User: A histidine on one helix of my target, a type II toxin-antitoxin system RelE/ParE family toxin from Pseudomonadota, sits between a hydrophobic patch and an antibody Fv's loops.

Target: MPRVDLTHDADDDLEKIFDHLARFDAKNAAAKVREIHRELSVLAQSPMIGRPLSGDIRELLIGKRPHGYTARYRYTRGGIVLILSIRSQRQG

Starting Fv: VH: EVKLVESGGGLVKPGGSLKLSCAASGFVFRIYGMSWVRQTADKRLEWVASIFSDGSIYYSGSVKGRFTISRDIARNILYLQMSSLRSEDTAMYYCARHAFVDGALDHWGQGTLVTVSS VL: DVVVTQTPLSLPVSLGDQASISCRSSEVSRNYYGYIGLEWYLQKPGQSPKLLIYKASNRFPGVPDRFSGSGSGTDFTLKISRVEAEDLGVYYCFDASPNKAKFGGGTKLEIK

How should I read the trials?

Advisor: Every structure and change in binding here is computed, not measured. Numbering is sequential along each chain, and residues without VH or VL belong to the target. Each trial is compared with the baseline, the best design so far.

User: The first trial makes VH Phe27Met and VH Arg30Leu in CDR-H1. VH Phe27 grazes His8 and Asp11; VH Arg30 rests on Phe18 and pairs with Asp19. Which way does predicted affinity move?

Advisor: Sharply downward, with no reliable pose. Leucine cannot form the salt bridge, which may contribute.

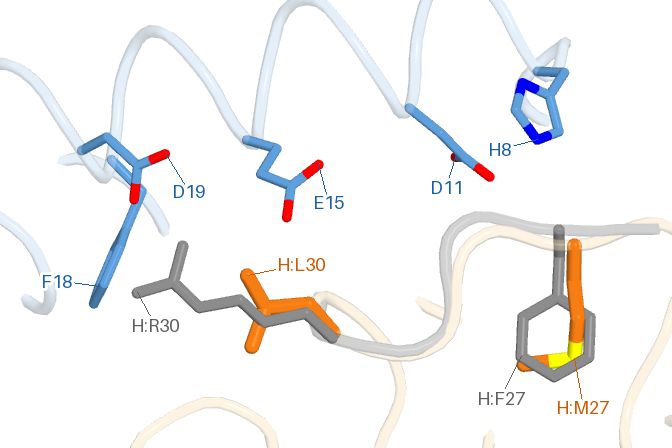
VH Arg30Leu and VH Phe27Met overlaid on the baseline pose near Asp11, Phe18 and Asp19, with old side chains gray, new ones orange and target residues blue. Only one of the repeated predictions is pictured each time, with dashes for its possible hydrogen bonds; the description keeps to bonds found in a majority of the models.

User: Do VH Gly26Ser and VH Ile31Ala weaken or strengthen the modelled grip? The glycine brushes His8, and the isoleucine lies against Asp11 and Leu14.

Advisor: They weaken it greatly, leaving the placement uncertain. Alanine may be too small to cover Leu14, or the loop may need glycine's flexibility.

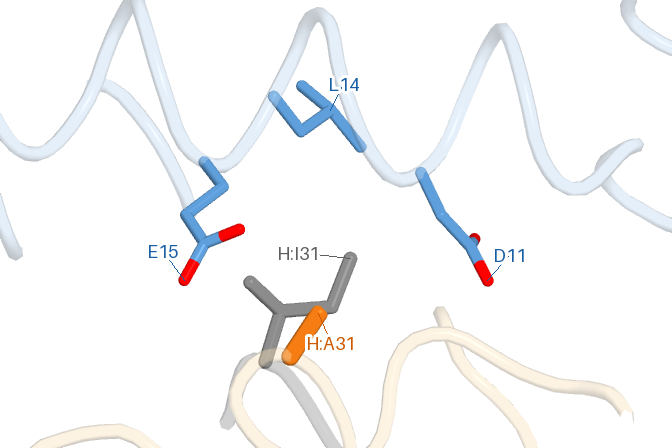
VH Ile31Ala overlaid on the baseline pose near Asp11, Leu14 and Glu15.

User: Next come VH Val28Thr, VH Ala99Asp and VL Phe60Leu. VH Val28 touches Asp11, Asp12 and Glu15, with a backbone hydrogen bond to Asp11. VH Ala99 grazes Arg3, and VL Phe60 leans on it. Is predicted binding improved?

Advisor: No, it is much worse. Without a dependable pose, the cause is unclear.

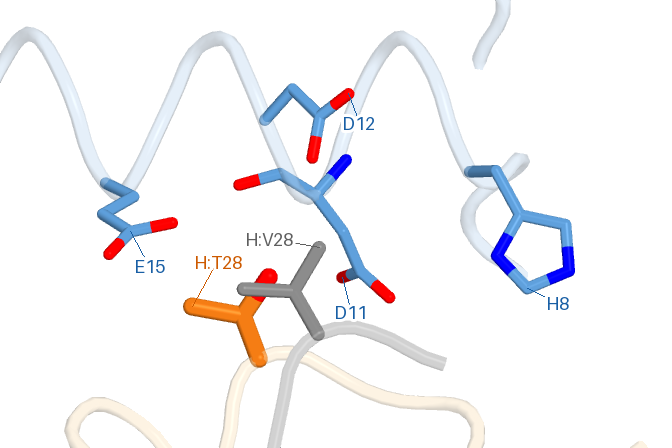
VH Val28Thr beside Asp11, Asp12 and Glu15.

User: Does VH Val28Thr reduce predicted binding when paired with VL Tyr33Phe, whose tyrosine contacts His37?

Advisor: Yes, severely, and no clear pose emerges. Both trials with this threonine fare badly, hinting that a nonpolar side chain fits better, though neither isolates it.

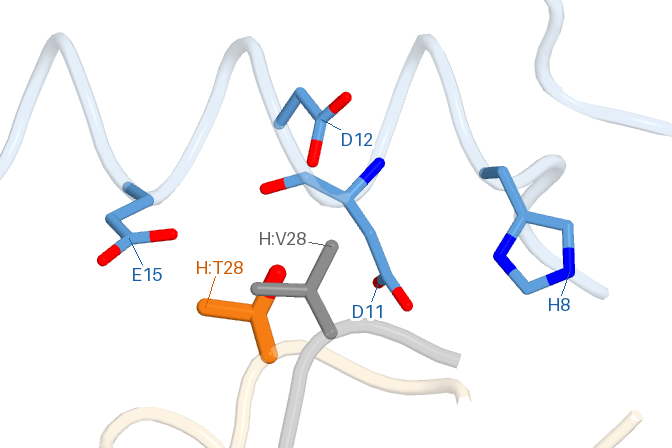
VH Val28Thr with His8, Asp11, Asp12 and Glu15.

User: Are VH Arg30Lys, VH Val101Pro and VL Tyr54His a predicted downgrade? VH Arg30 meets Phe18 and Asp19, VH Val101 contacts Val4 and Ser41, and framework VL Tyr54 skims Arg3.

Advisor: Yes, a large one, with no trustworthy pose. Proline restricts the backbone and might distort CDR-H3.

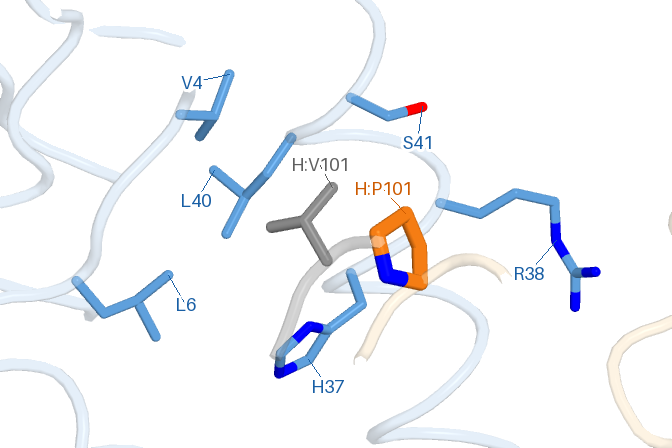
VH Val101Pro near Val4, Leu40 and Ser41.

User: Is the target expected to be bound less tightly after VH Phe27Asn, at the residue grazing His8 and Asp11, plus VH Arg30Lys beside Phe18 and Asp19?

Advisor: Yes, far less tightly, and the placement is unresolved. Lysine keeps the charge, so arginine's shape may matter, or the phenylalanine may support the loop.

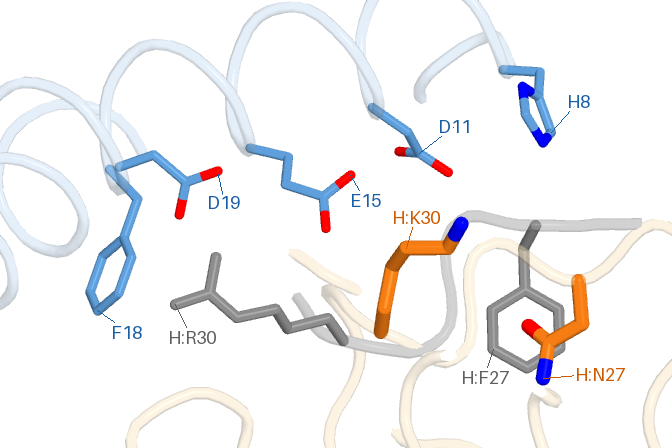
VH Arg30Lys and VH Phe27Asn overlaid on the baseline pose near Asp11, Phe18 and Asp19.

User: Consider VH Val28Trp, VH Ala99Glu and VH Asp102Ala. The valine lies along Asp11, Asp12 and Glu15, the alanine grazes Arg3, and the aspartate forms a salt bridge with Arg3. Where does predicted affinity go?

Advisor: Steeply down, without a credible pose. Tryptophan could crowd the helix, and removing the aspartate gives up a charge pair.

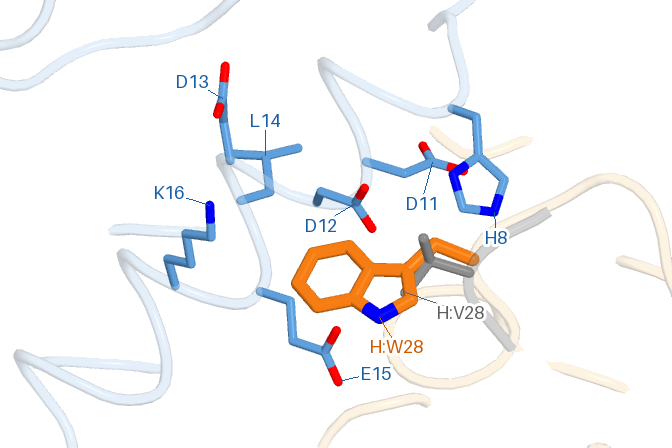
VH Val28Trp overlaid on the baseline pose near Asp11, Asp12 and Glu15.

User: Do VH Ala99Ser and VL Asn58Phe loosen or tighten the modelled hold? The old residues only brush Arg3 and Met1, respectively.

Advisor: They loosen it considerably, and no firm pose results. Such faint original contacts do not explain this.

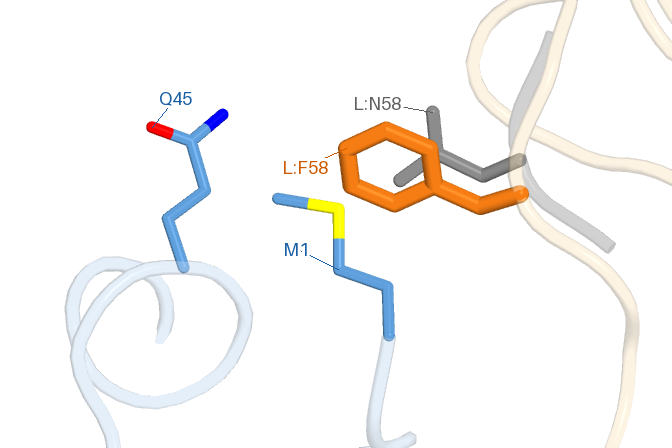
VL Asn58Phe near Met1 and Gln45.

User: Do VH Ala99His and VL Tyr35Asp improve predicted binding? The alanine grazes Arg3, and the tyrosine hydrogen-bonds to Ser41.

Advisor: Yes, and both enter the baseline. VH His99 lies against Arg3 and hydrogen-bonds to Asp5 and the Val4 backbone, while VL Asp35 hardly reaches Ser41. Histidine's ring may suit this strand in a way alanine, serine and the acids do not, though it is not tested alone. Elsewhere, VH Ser53 gains a hydrogen bond to His37, while VH Arg30 loses its Asp19 salt bridge and VH Val28 its bond to Asp11.

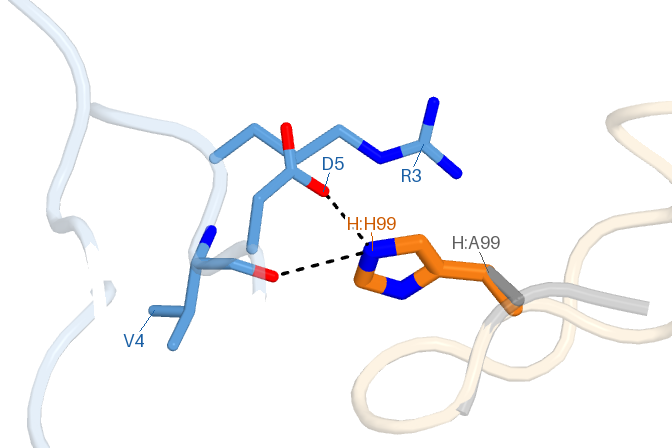
VH Ala99His beside Arg3, Val4 and Asp5.

User: Now come VH Ile31Val, VH Leu105Ile and VL Tyr32Trp. VH Ile31 covers Asp11, Leu14, Glu15 and Phe18, VH Leu105 has no lasting contact, and VL Tyr32 rests on Arg34. Is predicted binding reduced?

Advisor: No, it increases, and all three carry forward. VH Val31 keeps those contacts except Asp11, and VH Ile105 stays clear of the target. VL Trp32 spans Arg34 and His37, with a backbone hydrogen bond to Arg34. Its broader ring plausibly covers this helix better.

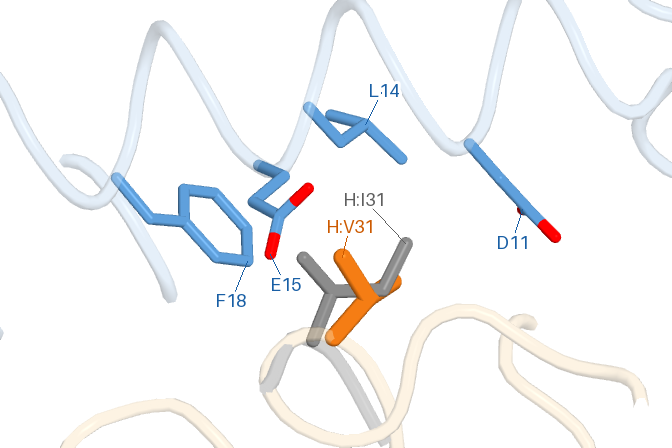
VH Ile31Val among Asp11, Leu14, Glu15 and Phe18.

User: Are VH Arg30Val and VL Tyr33Phe a predicted step down? The arginine now lies on Phe18 and hydrogen-bonds to its backbone; the tyrosine touches His37.

Advisor: Yes, a step down. The pose shifts, VH Val30 meets Ala30 instead, VL Phe33 leaves His37, and VH Val31 loses Leu14 and Glu15. The arginine or the tyrosine's hydroxyl may help hold the orientation.

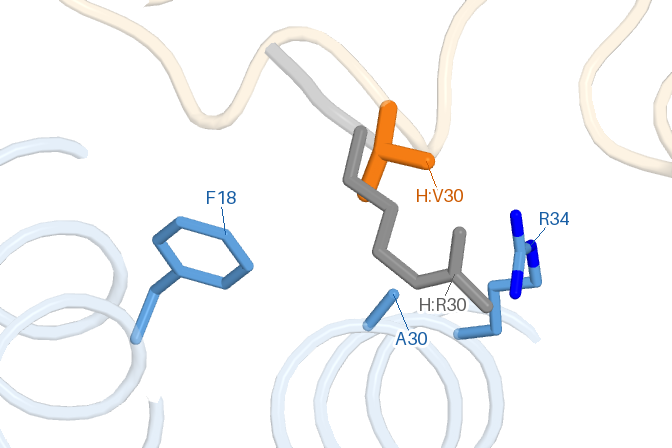
VH Arg30Val near Phe18, Ala30 and Arg34, with the old binder overlaid on the new pose.

User: Is modelled binding less tight after VH Ser53Ala, VH Val101Thr and VL Asn99Ser? The serine hydrogen-bonds to His37, the valine contacts Val4 and Ser41, and the asparagine has no regular partner.

Advisor: Yes, it is less tight. VH Thr101 keeps its neighbours and adds Leu40, and VL Ser99 makes no lasting contact. VH Ala53 cannot bond to His37, and VH Phe100 loses its backbone bond to that residue too, a plausible cause.

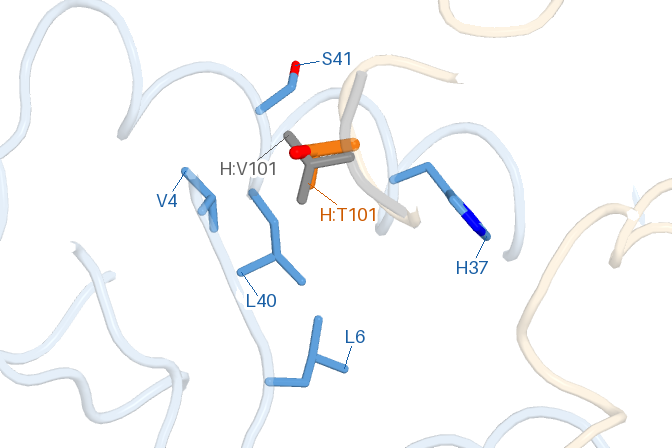
VH Val101Thr near Val4, Leu40 and Ser41.

User: Which way does predicted affinity move with VL Phe60Ala and VL Asn99Ser? Neither old residue consistently touches the target in this baseline.

Advisor: Upward, so both join the baseline. Neither new residue holds a contact either, leaving the gain unexplained.

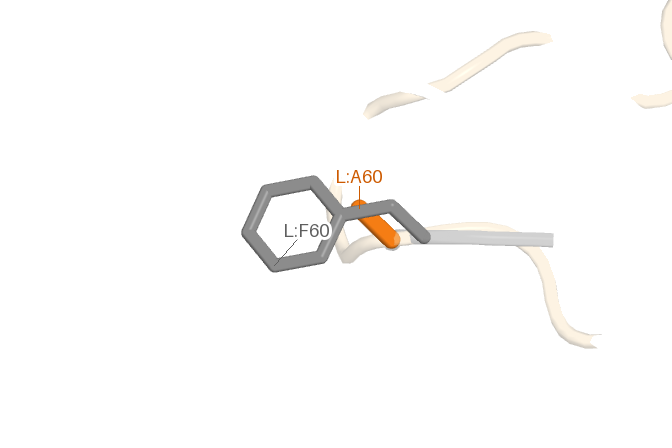
VL Phe60Ala, with no target residue close enough to draw.

User: Do VH His99Ala, VL Trp32Tyr and VL Ser99Asn weaken or strengthen the predicted grip? The histidine engages Arg3, Val4 and Asp5, the tryptophan covers Arg34 and His37, and the serine has no partner.

Advisor: They weaken it greatly. VH Ala99 and VL Asn99 hold no contacts, and VL Tyr32 only skims Arg34. The links from VH Ser53 to His37 and VH Asp102 to Arg3 also vanish. Both rings probably help seat the Fv.

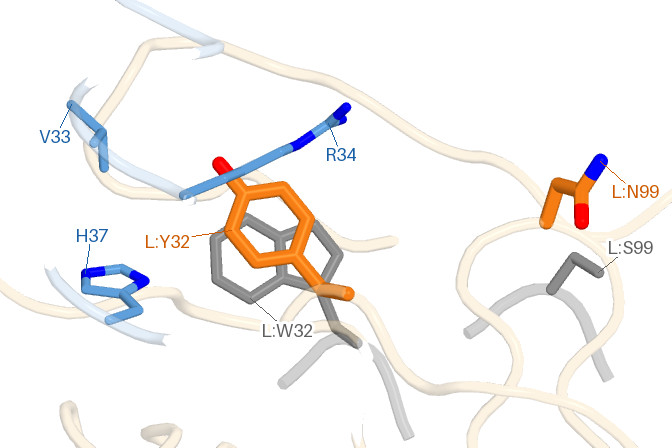
VL Trp32Tyr and VL Ser99Asn with Val33, Arg34 and His37.

User: Do VH Val31Ile and VL Trp32Tyr improve computed binding? The valine sits on Leu14, Glu15 and Phe18, and the tryptophan on Arg34 and His37.

Advisor: No, they make it far worse. VH Ile31 reaches just Asp11 and Leu14, and VL Tyr32 keeps only its packing against Arg34. Valine and tryptophan seem to fit these helices better, but their shares cannot be separated.

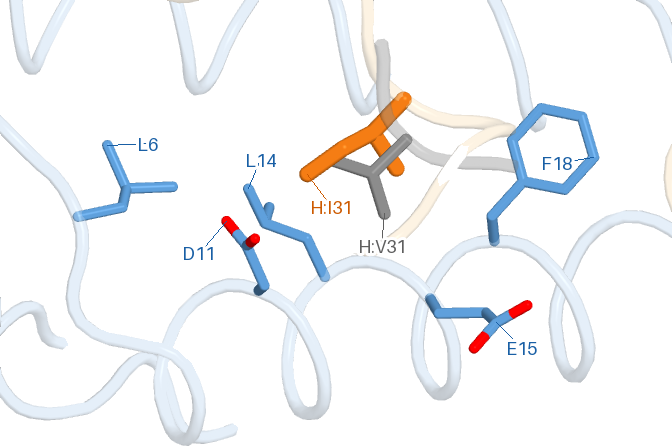
VH Val31Ile near Asp11, Leu14, Glu15 and Phe18.

User: Do VH Tyr32Phe and VH Asp54Lys reduce predicted binding? The tyrosine hydrogen-bonds to Asp11; the aspartate touches Ala30 and Val33 and forms a salt bridge with Arg34.

Advisor: Yes, heavily. The Fv shifts, bringing VH Phe32 against His37, while VH Lys54 lies beside Arg34. Losing the hydroxyl and putting like charges together probably removes two polar anchors.

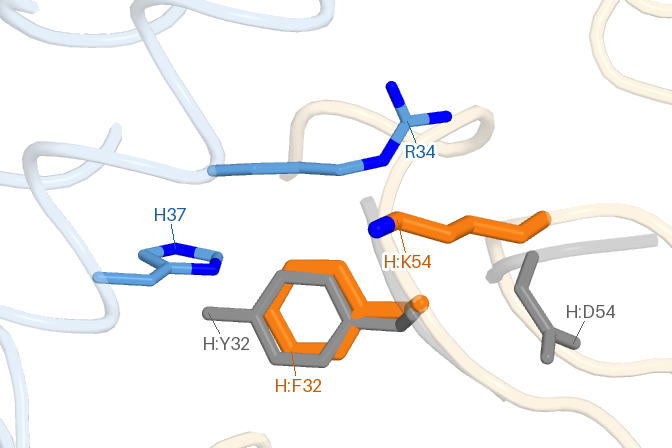
VH Asp54Lys and VH Tyr32Phe near Arg34 and His37, with the old binder overlaid on the new pose.

User: Are VH Ser53Gly, VL Trp32Tyr and VL Ser97Asn a predicted downgrade? VH Ser53 bonds to His37, VL Trp32 spans Arg34 and His37, and VL Ser97 has no stable contact.

Advisor: Yes, a major one. VH Gly53 merely brushes Phe18, VL Tyr32 hydrogen-bonds to Arg34 but misses His37, and VL Asn97 finds no partner. Losing these holds on His37 is a likely reason.

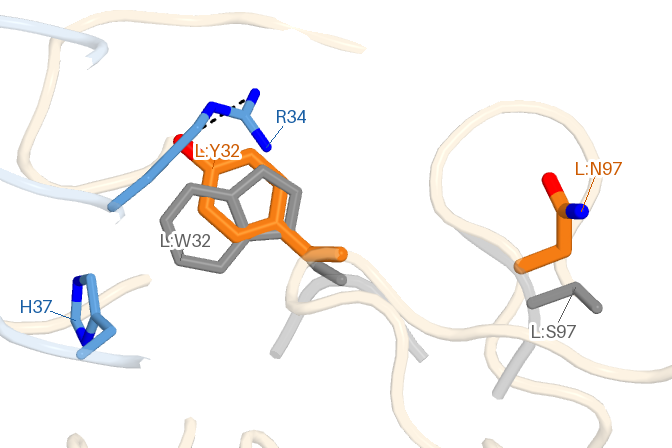
VL Trp32Tyr and VL Ser97Asn with Arg34 and His37.

User: Which design comes out best, and what does this target want?

Advisor: The baseline set in trial 13 is predicted to bind far better than the start, with a confidently modelled interface. It carries VH Ile31Val, VH Ala99His, VH Leu105Ile, VL Tyr32Trp, VL Tyr35Asp, VL Phe60Ala and VL Asn99Ser.

Final Fv: VH: EVKLVESGGGLVKPGGSLKLSCAASGFVFRVYGMSWVRQTADKRLEWVASIFSDGSIYYSGSVKGRFTISRDIARNILYLQMSSLRSEDTAMYYCARHHFVDGAIDHWGQGTLVTVSS VL: DVVVTQTPLSLPVSLGDQASISCRSSEVSRNWYGDIGLEWYLQKPGQSPKLLIYKASNRAPGVPDRFSGSGSGTDFTLKISRVEAEDLGVYYCFDASPSKAKFGGGTKLEIK

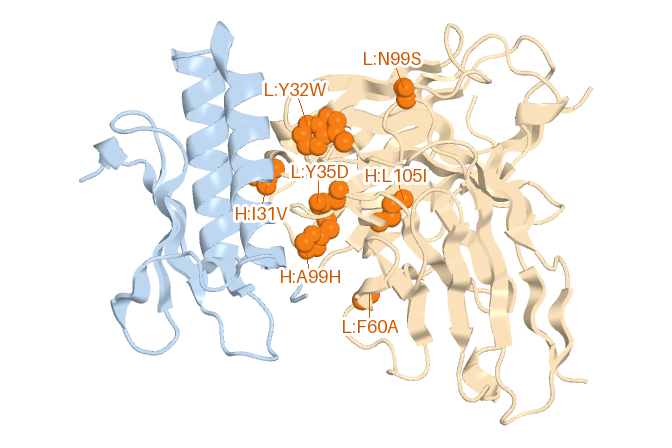
The whole final complex, with the target pale blue, the binder pale orange and side chains that differ from the start as orange spheres.

The predictions favor surrounding His37 with a small hydrogen-bonding side chain at VH Ser53 and aromatic rings at VL Trp32, VL Tyr33 and VH Phe100, which also covers Leu6, Leu14, Phe18 and Leu40. At the target's first strand, they favor the polar ring of VH His99, with nonpolar VH Val101 on Val4. Along the helix from Asp11 to Phe18, they favor compact VH Val28 and VH Val31, long VH Arg30, and the hydroxyl of VH Tyr32. Acidic VH Asp54 and VH Asp102 complement Arg34 and Arg3.

They disfavor a positive charge facing Arg34, proline at VH position 101, a smaller ring at VL position 32, and removing hydrogen-bonding partners of Asp11 or His37. Because substitutions come in groups, each preference remains an inference.